The starting design is a nanobody modelled against a bacterial YlxP-like protein, with its binding loops resting on a helix and a neighbouring strand.

Target: MKNNTCIIGSLVFEIEIPDAFSLKEKRRVLNSLKTKIKNKFNVSISEIGEKDIWNRSVLAVVTVSDSRNFVDEILQKVVNFFENFAYINILSIREEIL

Starting design: QVQLVESGGGSVQAGGSLRLSCAASGSVSSIKAMGWFRQAPGKEREGVAALTSSGVTTYYADSVKGRFTVSLDNAKNTVYLQMNSLKPEDTALYYCAANKRWLGLPPRPEDMDYWGQGTQVTVSA

Predicted structure:
């Protein structure tokens, strides 16, 4: 088994925030989501699109490990977290593993 | 080693309803998403509806939103497509499909690992 294996996993979520009617309300929801994700999982998360739209966002999540199974597990847990997070609806999910 | 078997196709007049079923067997725990595609004669296969294996996140093509509902029965490893208010343009061969990875929603045919044989739906004017 190679000791220098590097597996990079990513998710890109397109979401809507149906009860946000200002950028301030959107930021409150997104900051809560980002903070909880970073506290629970060893991942990086950032808004990468739809920043100027009150009720939409594109969020990217990235993790790295030497184990493909561990990356798969973390990405699954992140999807589950997004699916159960109040105030958002998921419009699309894109996964890549490198 | 997942097998997908569709049933429930048939003929109906416009405005009618049909319910398609897709039973999954084999290594079903490996499935991350399941969905429905359709192909009308002379057209490319298109995604119709899909859901994550949790059943929480769903996708619908714009042409079927409000008329079709996808759902999952985990106890039977079966996904359903309830098709209401059917139109002649819904006439197609309907396929169940599944994948083992998060390759995204909306579903794309090239990302699916498993396919059923298809069930014909015909909607007459």
């Amino acid at each position: 088994m190679k000791n220098n294996t590097c597996i990079i996993g990513s998710l890109v979520f397109e979401i809507e925030i149906p009860d946000a009617f200002s950028l301030k309300e959107k930021r409150r929801v997104l900051n809560s989501l980002k903070t909880k994700i970073k506290n629970k999982f060893n991942v990086s998360i950032s808004e990468i699109g739809e920043k100027d739209i009150w009720n939409r966002s594109v969020l990217a999540v990235v993790t790295v490990s030497d184990s493909r199974n561990f990356v798969d597990e973390i990405l699954q847990k992140v999807v589950n977290f997004f699916e159960n997070f109040a105030y958002i609806n998921i419009l699309s999910i894109r996964e890549e593993i490198l | 080693q997942v097998q997908l078997v569709e049933s429930g196709g048939g003929s109906v007049q416009a405005g009618g309803s049909l319910r398609l079923s897709c039973a999954a067997s084999g290594s079903v725990s490996s499935i991350k998403a399941m969905g429905w595609f359709r192909q009308a004669p002379g057209k490319e296969r298109e995604g119709v509806a899909a859901l994550t294996s949790s059943g929480v996140t769903t996708y619908y093509a714009d042409s079927v939103k409000g008329r079709f509902t996808v759902s999952l029965d985990n106890a039977k490893n079966t996904v359903y497509l309830q098709m209401n208010s059917l139109k002649p343009e819904d006439t197609a061969l309907y396929y169940c499909a599944a994948n083992k990875r998060w390759l995204g929603l909306p579903p794309r045919p090239e990302d699916m690992d498993y396919w059923g044989q298809g069930t014909q739906v015909t909607v007459s004017a």

Residues are numbered sequentially along each chain, without antibody numbering. Binder Lys32, in CDR1, hydrogen-bonds to target Gln76. CDR2 gathers around target Glu83 on the helix, while CDR3 forms backbone hydrogen bonds with target Ile93 and Glu95 on the strand. All structures and changes in binding here are computed predictions, not measurements. Each step edits the best design so far and is compared with it.

## Step 1: Trp102Arg

Q: In CDR3, binder Trp102 lies against target Leu11, Gln76, Val79 and Glu95, and pairs with Glu95's backbone. What does Trp102Arg do?

A: Predicted affinity falls sharply, and no reliable pose emerges. A flexible, charged chain probably covers this partly hydrophobic patch poorly.

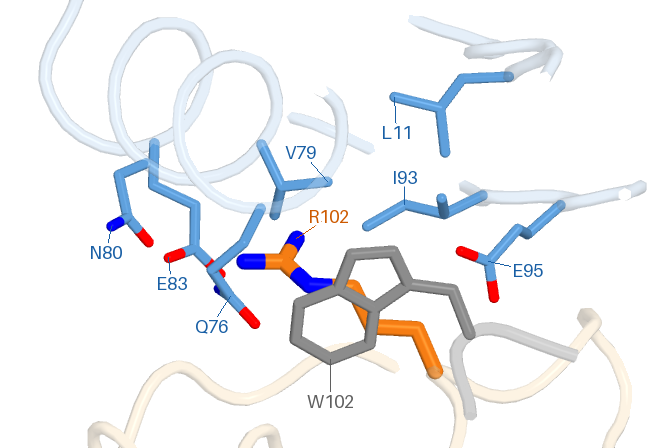
Trp102Arg laid onto the earlier pose near target Leu11, Gln76, Val79 and Glu95, with the old side chain gray, the new orange and target residues blue. The close-ups each come from a single predicted structure, whose polar contacts are dashed; some don't hold up in repeat predictions, and the text doesn't count them.

## Step 2: Leu105Asn

Q: Binder Leu105, in CDR3, only grazes target Leu91 and Ser92. How does Leu105Asn fare?

A: It scores far below the start, with an uncertain pose. Such light contacts explain little, though the loop may need a hydrophobic residue here.

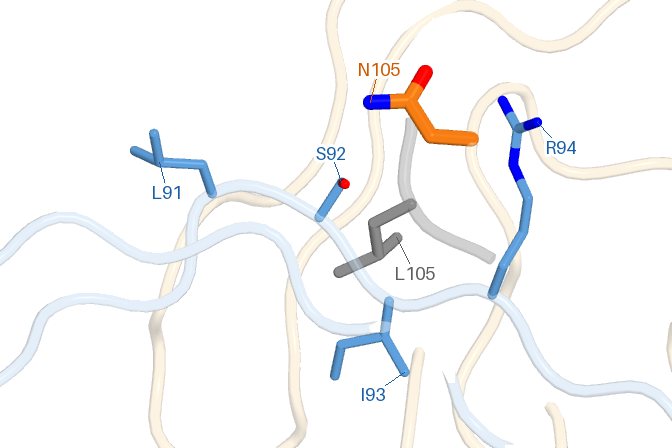
Leu105Asn near target Leu91 and Ser92.

## Step 3: Val56Trp

Q: Binder Val56, in CDR2, rests against target Glu83. What follows from Val56Trp?

A: Binding is predicted to weaken greatly, and the model cannot place the binder confidently. Tryptophan's double ring may fit awkwardly here.

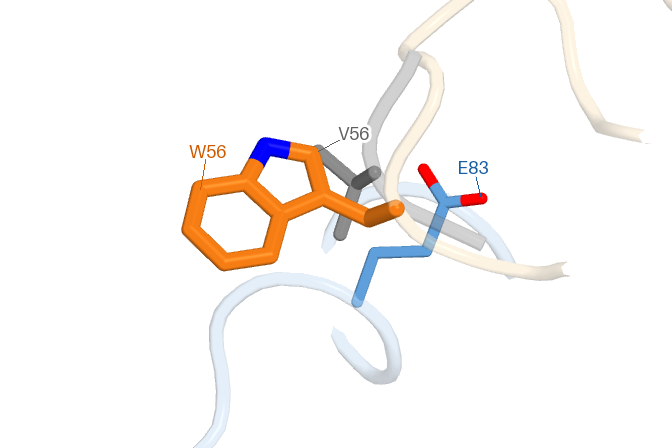
Val56Trp beside target Glu83.

## Step 4: Thr52Val and Thr57Ala

Q: In CDR2, binder Thr52 and Thr57 hydrogen-bond to target Glu83, and Thr57 also touches target Ile90. What about Thr52Val with Thr57Ala?

A: The pair is predicted to be very harmful, leaving no dependable pose. Losing two hydroxyl partners for Glu83 is a plausible cause, but the edits cannot be judged separately.

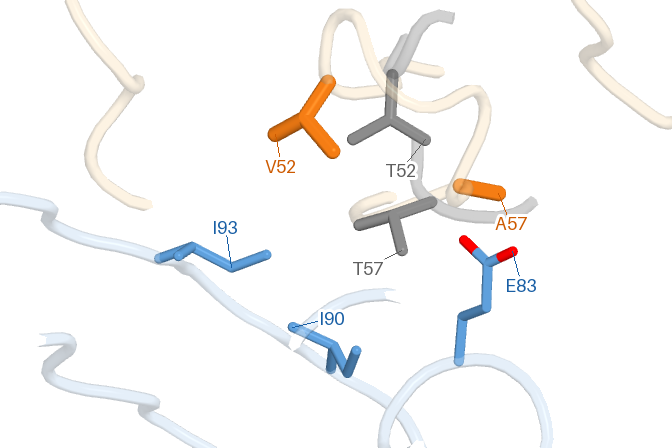
Thr52Val and Thr57Ala near target Glu83 and Ile90.

## Step 5: Val56Ala

Q: How does Val56Ala compare, at the binder valine that leans on target Glu83?

A: It scores below the start, and its placement is unclear. Alanine may be too small to preserve the packing.

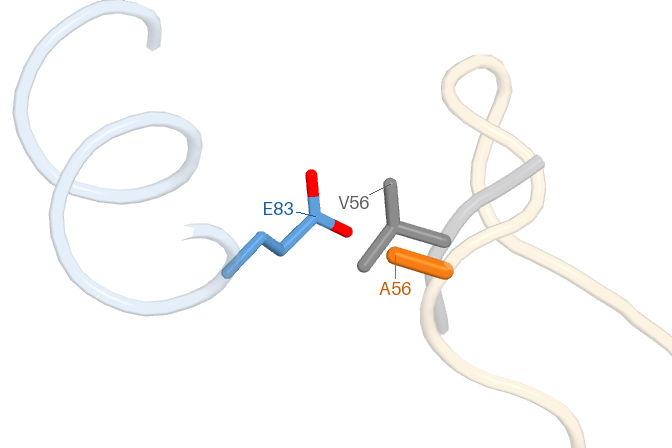
Val56Ala beside target Glu83.

## Step 6: Leu103Tyr

Q: Binder Leu103, in CDR3, just brushes target Ile93. What does Leu103Tyr change?

A: It is predicted to be harmless, but no better, and is not kept. Tyrosine hydrogen-bonds to target Gln76 and packs against Val79 and Ile93. Meanwhile, binder Trp102 loses its contact with Gln76, and binder Gly104 its backbone bond to Ile93, so gains and losses may cancel.

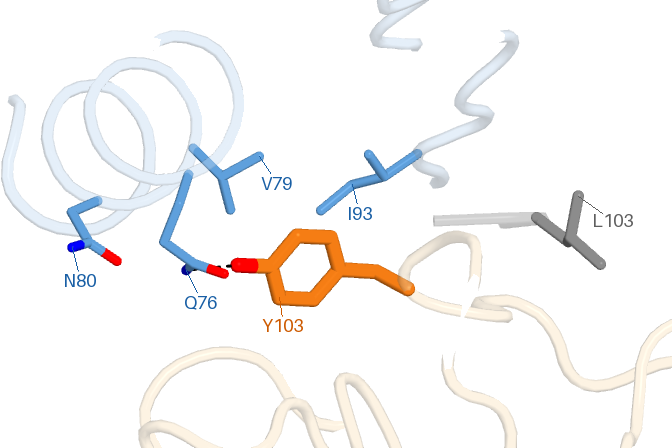
Leu103Tyr near target Gln76, Val79 and Ile93, with the old binder laid onto the new pose.

## Step 7: Thr52Lys

Q: Binder Thr52 hydrogen-bonds to target Glu83. What happens with Thr52Lys?

A: By the model, this variant is much less likely to bind, and its pose is unresolved. Lysine complements glutamate's charge but may be too long for a site that suits a short hydroxyl side chain.

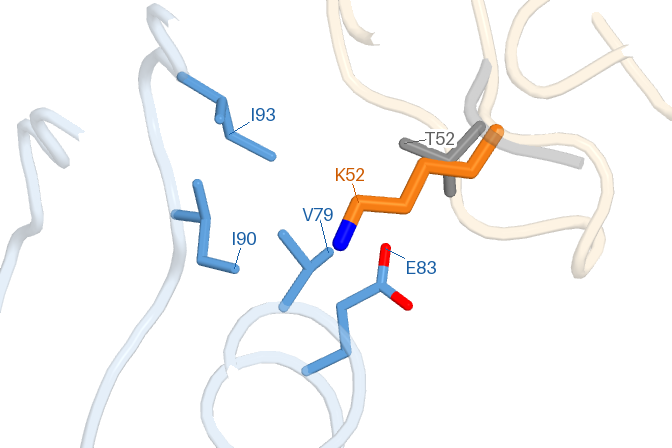
Thr52Lys laid onto the earlier pose near target Glu83.

## Step 8: Thr57Val and Leu105Ile

Q: Binder Thr57 contacts target Glu83 and Ile90, while binder Leu105 skims target Leu91 and Ser92. How do Thr57Val and Leu105Ile fare together?

A: Predicted affinity drops steeply, with no trustworthy pose. Valine mimics threonine's shape without its hydroxyl, which could matter, but either edit may be responsible.

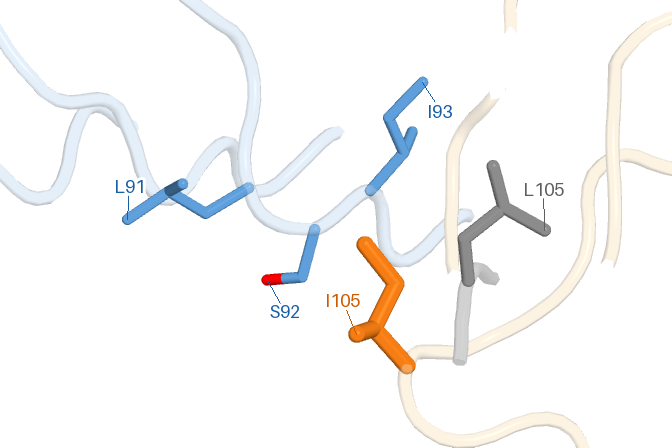
Leu105Ile laid onto the earlier pose near target Leu91, Ser92 and Ile93.

## Step 9: Thr57Ile

Q: Binder Thr57 bonds to target Glu83 and lies against Ile90. What does Thr57Ile do alone?

A: It scores far below the start, and the model settles on no pose. Isoleucine could pack against Ile90, but that apparently cannot replace the hydrogen bond.

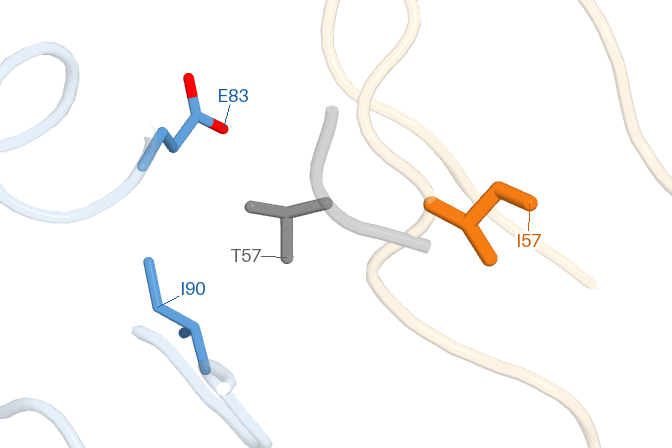
Thr57Ile near target Glu83 and Ile90.

## Step 10: Thr57Asn and Leu103Ile

Q: Binder Thr57 meets target Glu83 and Ile90, and binder Leu103 lightly touches target Ile93. What comes of Thr57Asn with Leu103Ile?

A: Together they are predicted to weaken binding greatly, and the pose is doubtful. Asparagine may donate its hydrogen bond at an unsuitable angle, though this pair cannot isolate the cause.

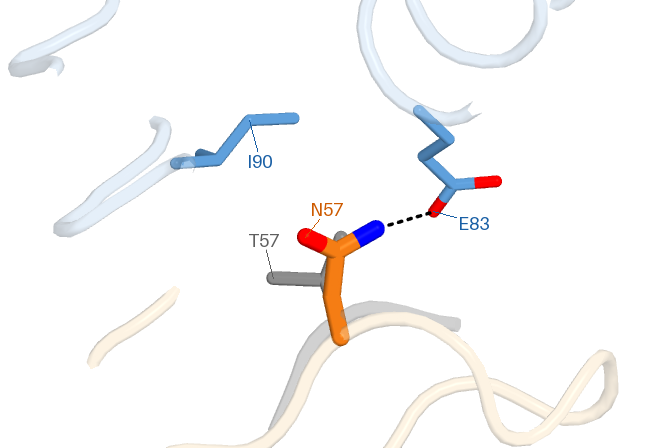
Thr57Asn near target Glu83 and Ile90.

## Step 11: Thr57His

Q: What about Thr57His, at the same binder contact with target Glu83 and Ile90?

A: The edit is predicted to be very harmful and yields no credible pose. Histidine can donate a hydrogen bond, so threonine's compact shape probably matters too.

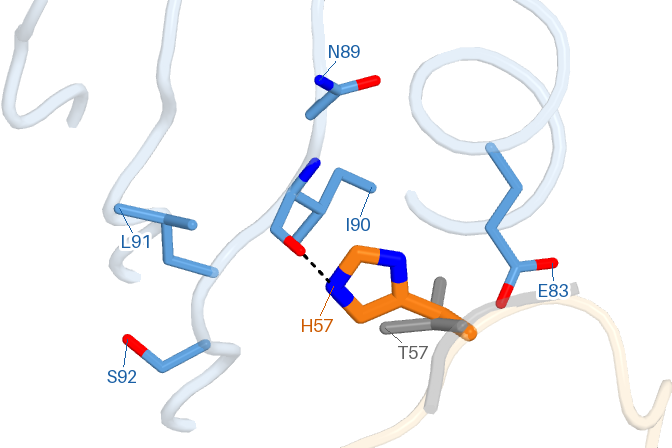
Thr57His near target Glu83 and Ile90.

## Step 12: Trp102Tyr

Q: Binder Trp102 covers target Leu11, Gln76, Val79 and Glu95. How does Trp102Tyr compare?

A: Predicted affinity increases, making this the best design so far. Tyrosine gives up Leu11 but keeps the other contacts, packs against target Ile93, and adds hydrogen bonds to Gln76 and, through backbone, Glu95. The smaller ring may sit better between helix and strand.

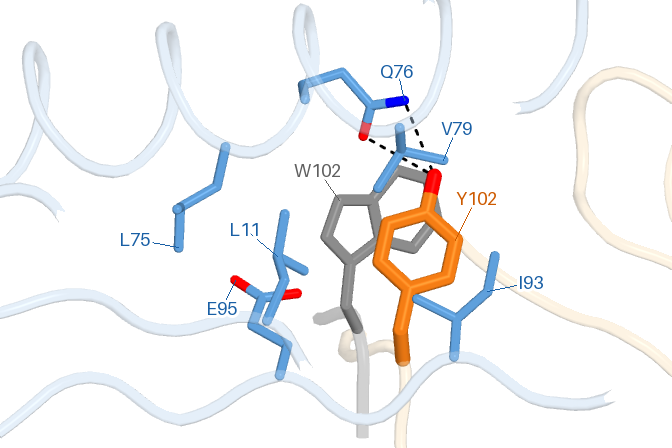
Trp102Tyr among target Leu11, Gln76, Val79, Ile93 and Glu95.

## Step 13: Thr52Ile

Q: With Tyr102 carried forward, what does Thr52Ile do at the binder's hydrogen bond to target Glu83?

A: It scores far below the best design so far and cannot be placed reliably. As with lysine, extra bulk and the missing hydroxyl are likely causes.

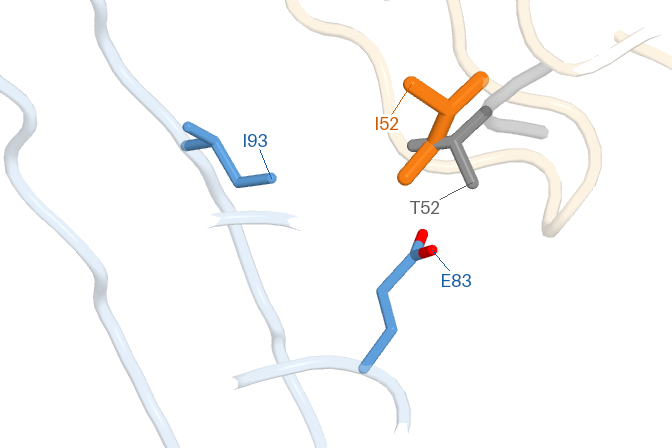
Thr52Ile near target Glu83 and Ile93.

## Step 14: Ser54Tyr

Q: Binder Ser54, in CDR2, also hydrogen-bonds to target Glu83. What follows from Ser54Tyr?

A: The model finds binding much less likely and offers no firm pose. Tyrosine retains a hydroxyl, but probably holds it too far out to reach Glu83.

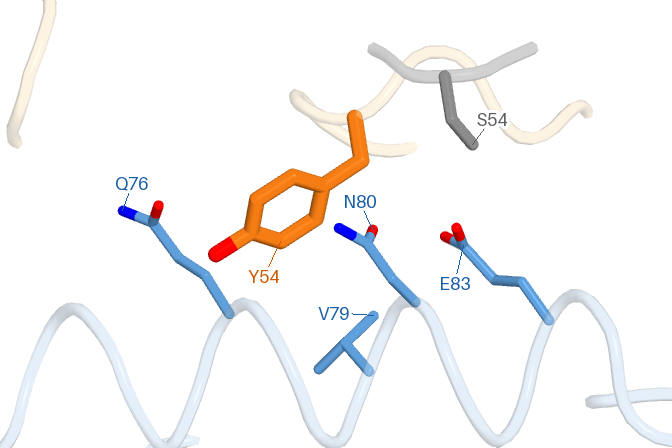
Ser54Tyr near target Asn80 and Glu83.

## Step 15: Leu105Phe

Q: Binder Leu105 now makes a backbone hydrogen bond to target Ser92. What does Leu105Phe do?

A: It is predicted to strengthen binding and is carried forward. Phenylalanine makes no consistent target contact in this variant, so the contacts do not explain the gain.

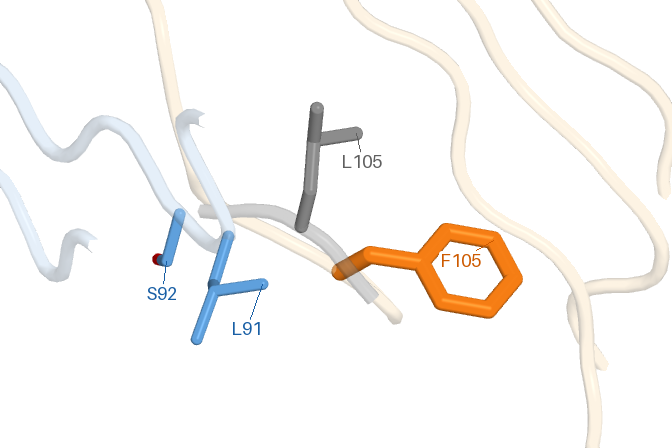
Leu105Phe near target Leu91 and Ser92.

## Step 16: Tyr102Phe

Q: Binder Tyr102 hydrogen-bonds to target Gln76 and Glu95 and packs against both, plus Val79 and Ile93. What does Tyr102Phe change?

A: Predicted affinity holds level, and tyrosine stays. The Gln76 hydrogen bond disappears, while packing and backbone bonds remain, and binder Arg108 nears the like-charged target Arg94. The ring seems to matter more than its hydroxyl.

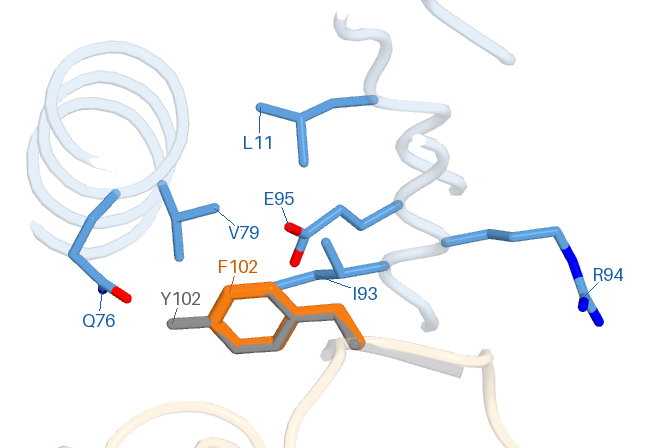
Tyr102Phe among target Gln76, Val79, Ile93 and Glu95.

## Step 17: Leu103Ile and Met112Leu

Q: In CDR3, binder Leu103 now has a backbone hydrogen bond to target Arg94, while Met112 has no lasting target contact. How do Leu103Ile and Met112Leu fare?

A: The pair is predicted to be helpful, and both edits are kept. Ile103 retains the bond, Leu112 still makes no regular contact, and binder Arg108 approaches target Arg94. These contacts explain no gain, and neither edit can be credited alone. The result does point toward Thr57Asn as the problem in step 10.

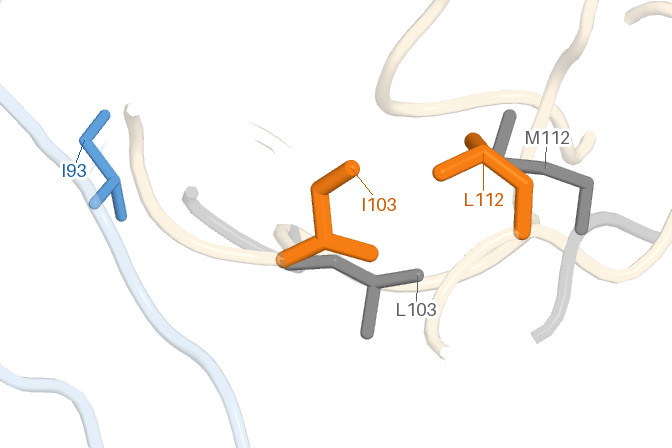
The Leu103Ile and Met112Leu variant, with target Ile93 drawn.

## Step 18: Lys32Arg

Q: Binder Lys32 now forms a salt bridge with target Glu95. What happens with Lys32Arg?

A: It scores about level with the best design so far, so lysine stays. Arginine instead packs against and hydrogen-bonds to target Gln76, perhaps an even trade.

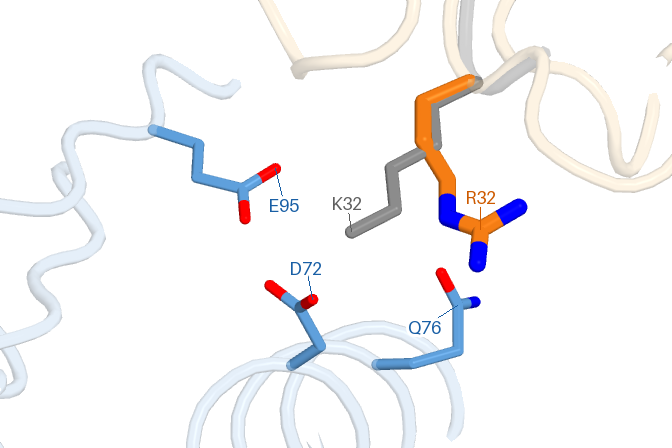
Lys32Arg near target Gln76 and Glu95.

## Step 19: Val56Tyr

Q: Binder Val56 still rests on target Glu83. How does Val56Tyr compare?

A: It is predicted to be harmless, without a gain, and is not kept. Tyrosine maintains the packing, though binder Thr52 loses its hydrogen bond to Glu83. Bulk alone therefore seems not to explain the tryptophan result.

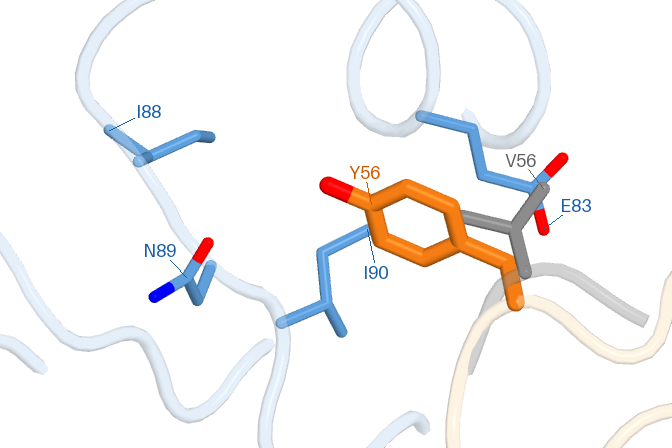
Val56Tyr near target Glu83 and Ile90.

## What this target wants

The best design overall comes from step 17. It carries Trp102Tyr, Leu103Ile, Leu105Phe and Met112Leu, has a confidently modelled interface, and scores far above the start.

Final design: QVQLVESGGGSVQAGGSLRLSCAASGSVSSIKAMGWFRQAPGKEREGVAALTSSGVTTYYADSVKGRFTVSLDNAKNTVYLQMNSLKPEDTALYYCAANKRYIGFPPRPEDLDYWGQGTQVTVSA

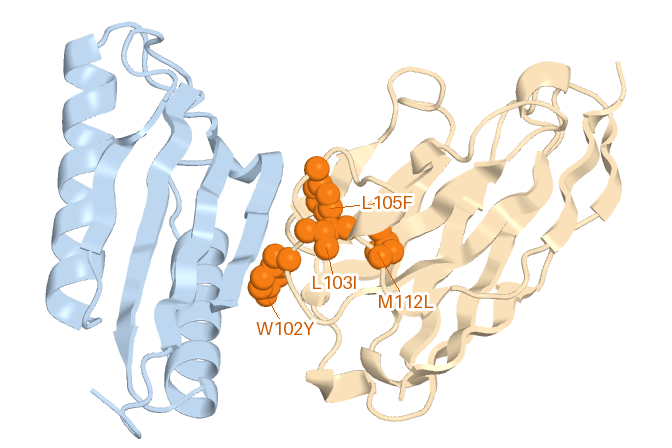
The final complex, with the target pale blue, the binder pale orange and side chains that differ from the start as orange spheres.

Around target Glu83, the predictions favor short hydroxyl side chains: binder Thr52, Ser54 and Thr57. Every variant replacing one of these fares much worse. Neighbouring binder position 56 accepts valine or tyrosine.

Against target Gln76, Val79, Ile93 and Glu95, they favor a single aromatic ring at binder position 102, either tyrosine or phenylalanine. In the final model, binder residues 102 to 105 make backbone-mediated hydrogen bonds along target Ser92 to Glu95, and Phe105 also packs against Ser92. Phenylalanine at 105 and the Ile103 and Leu112 pair are favored for unclear reasons. Binder position 32 accepts lysine or arginine.

The predictions argue against arginine at binder position 102, asparagine at 105, alanine or tryptophan at 56, and above all the replacement of the short hydroxyl side chains around target Glu83.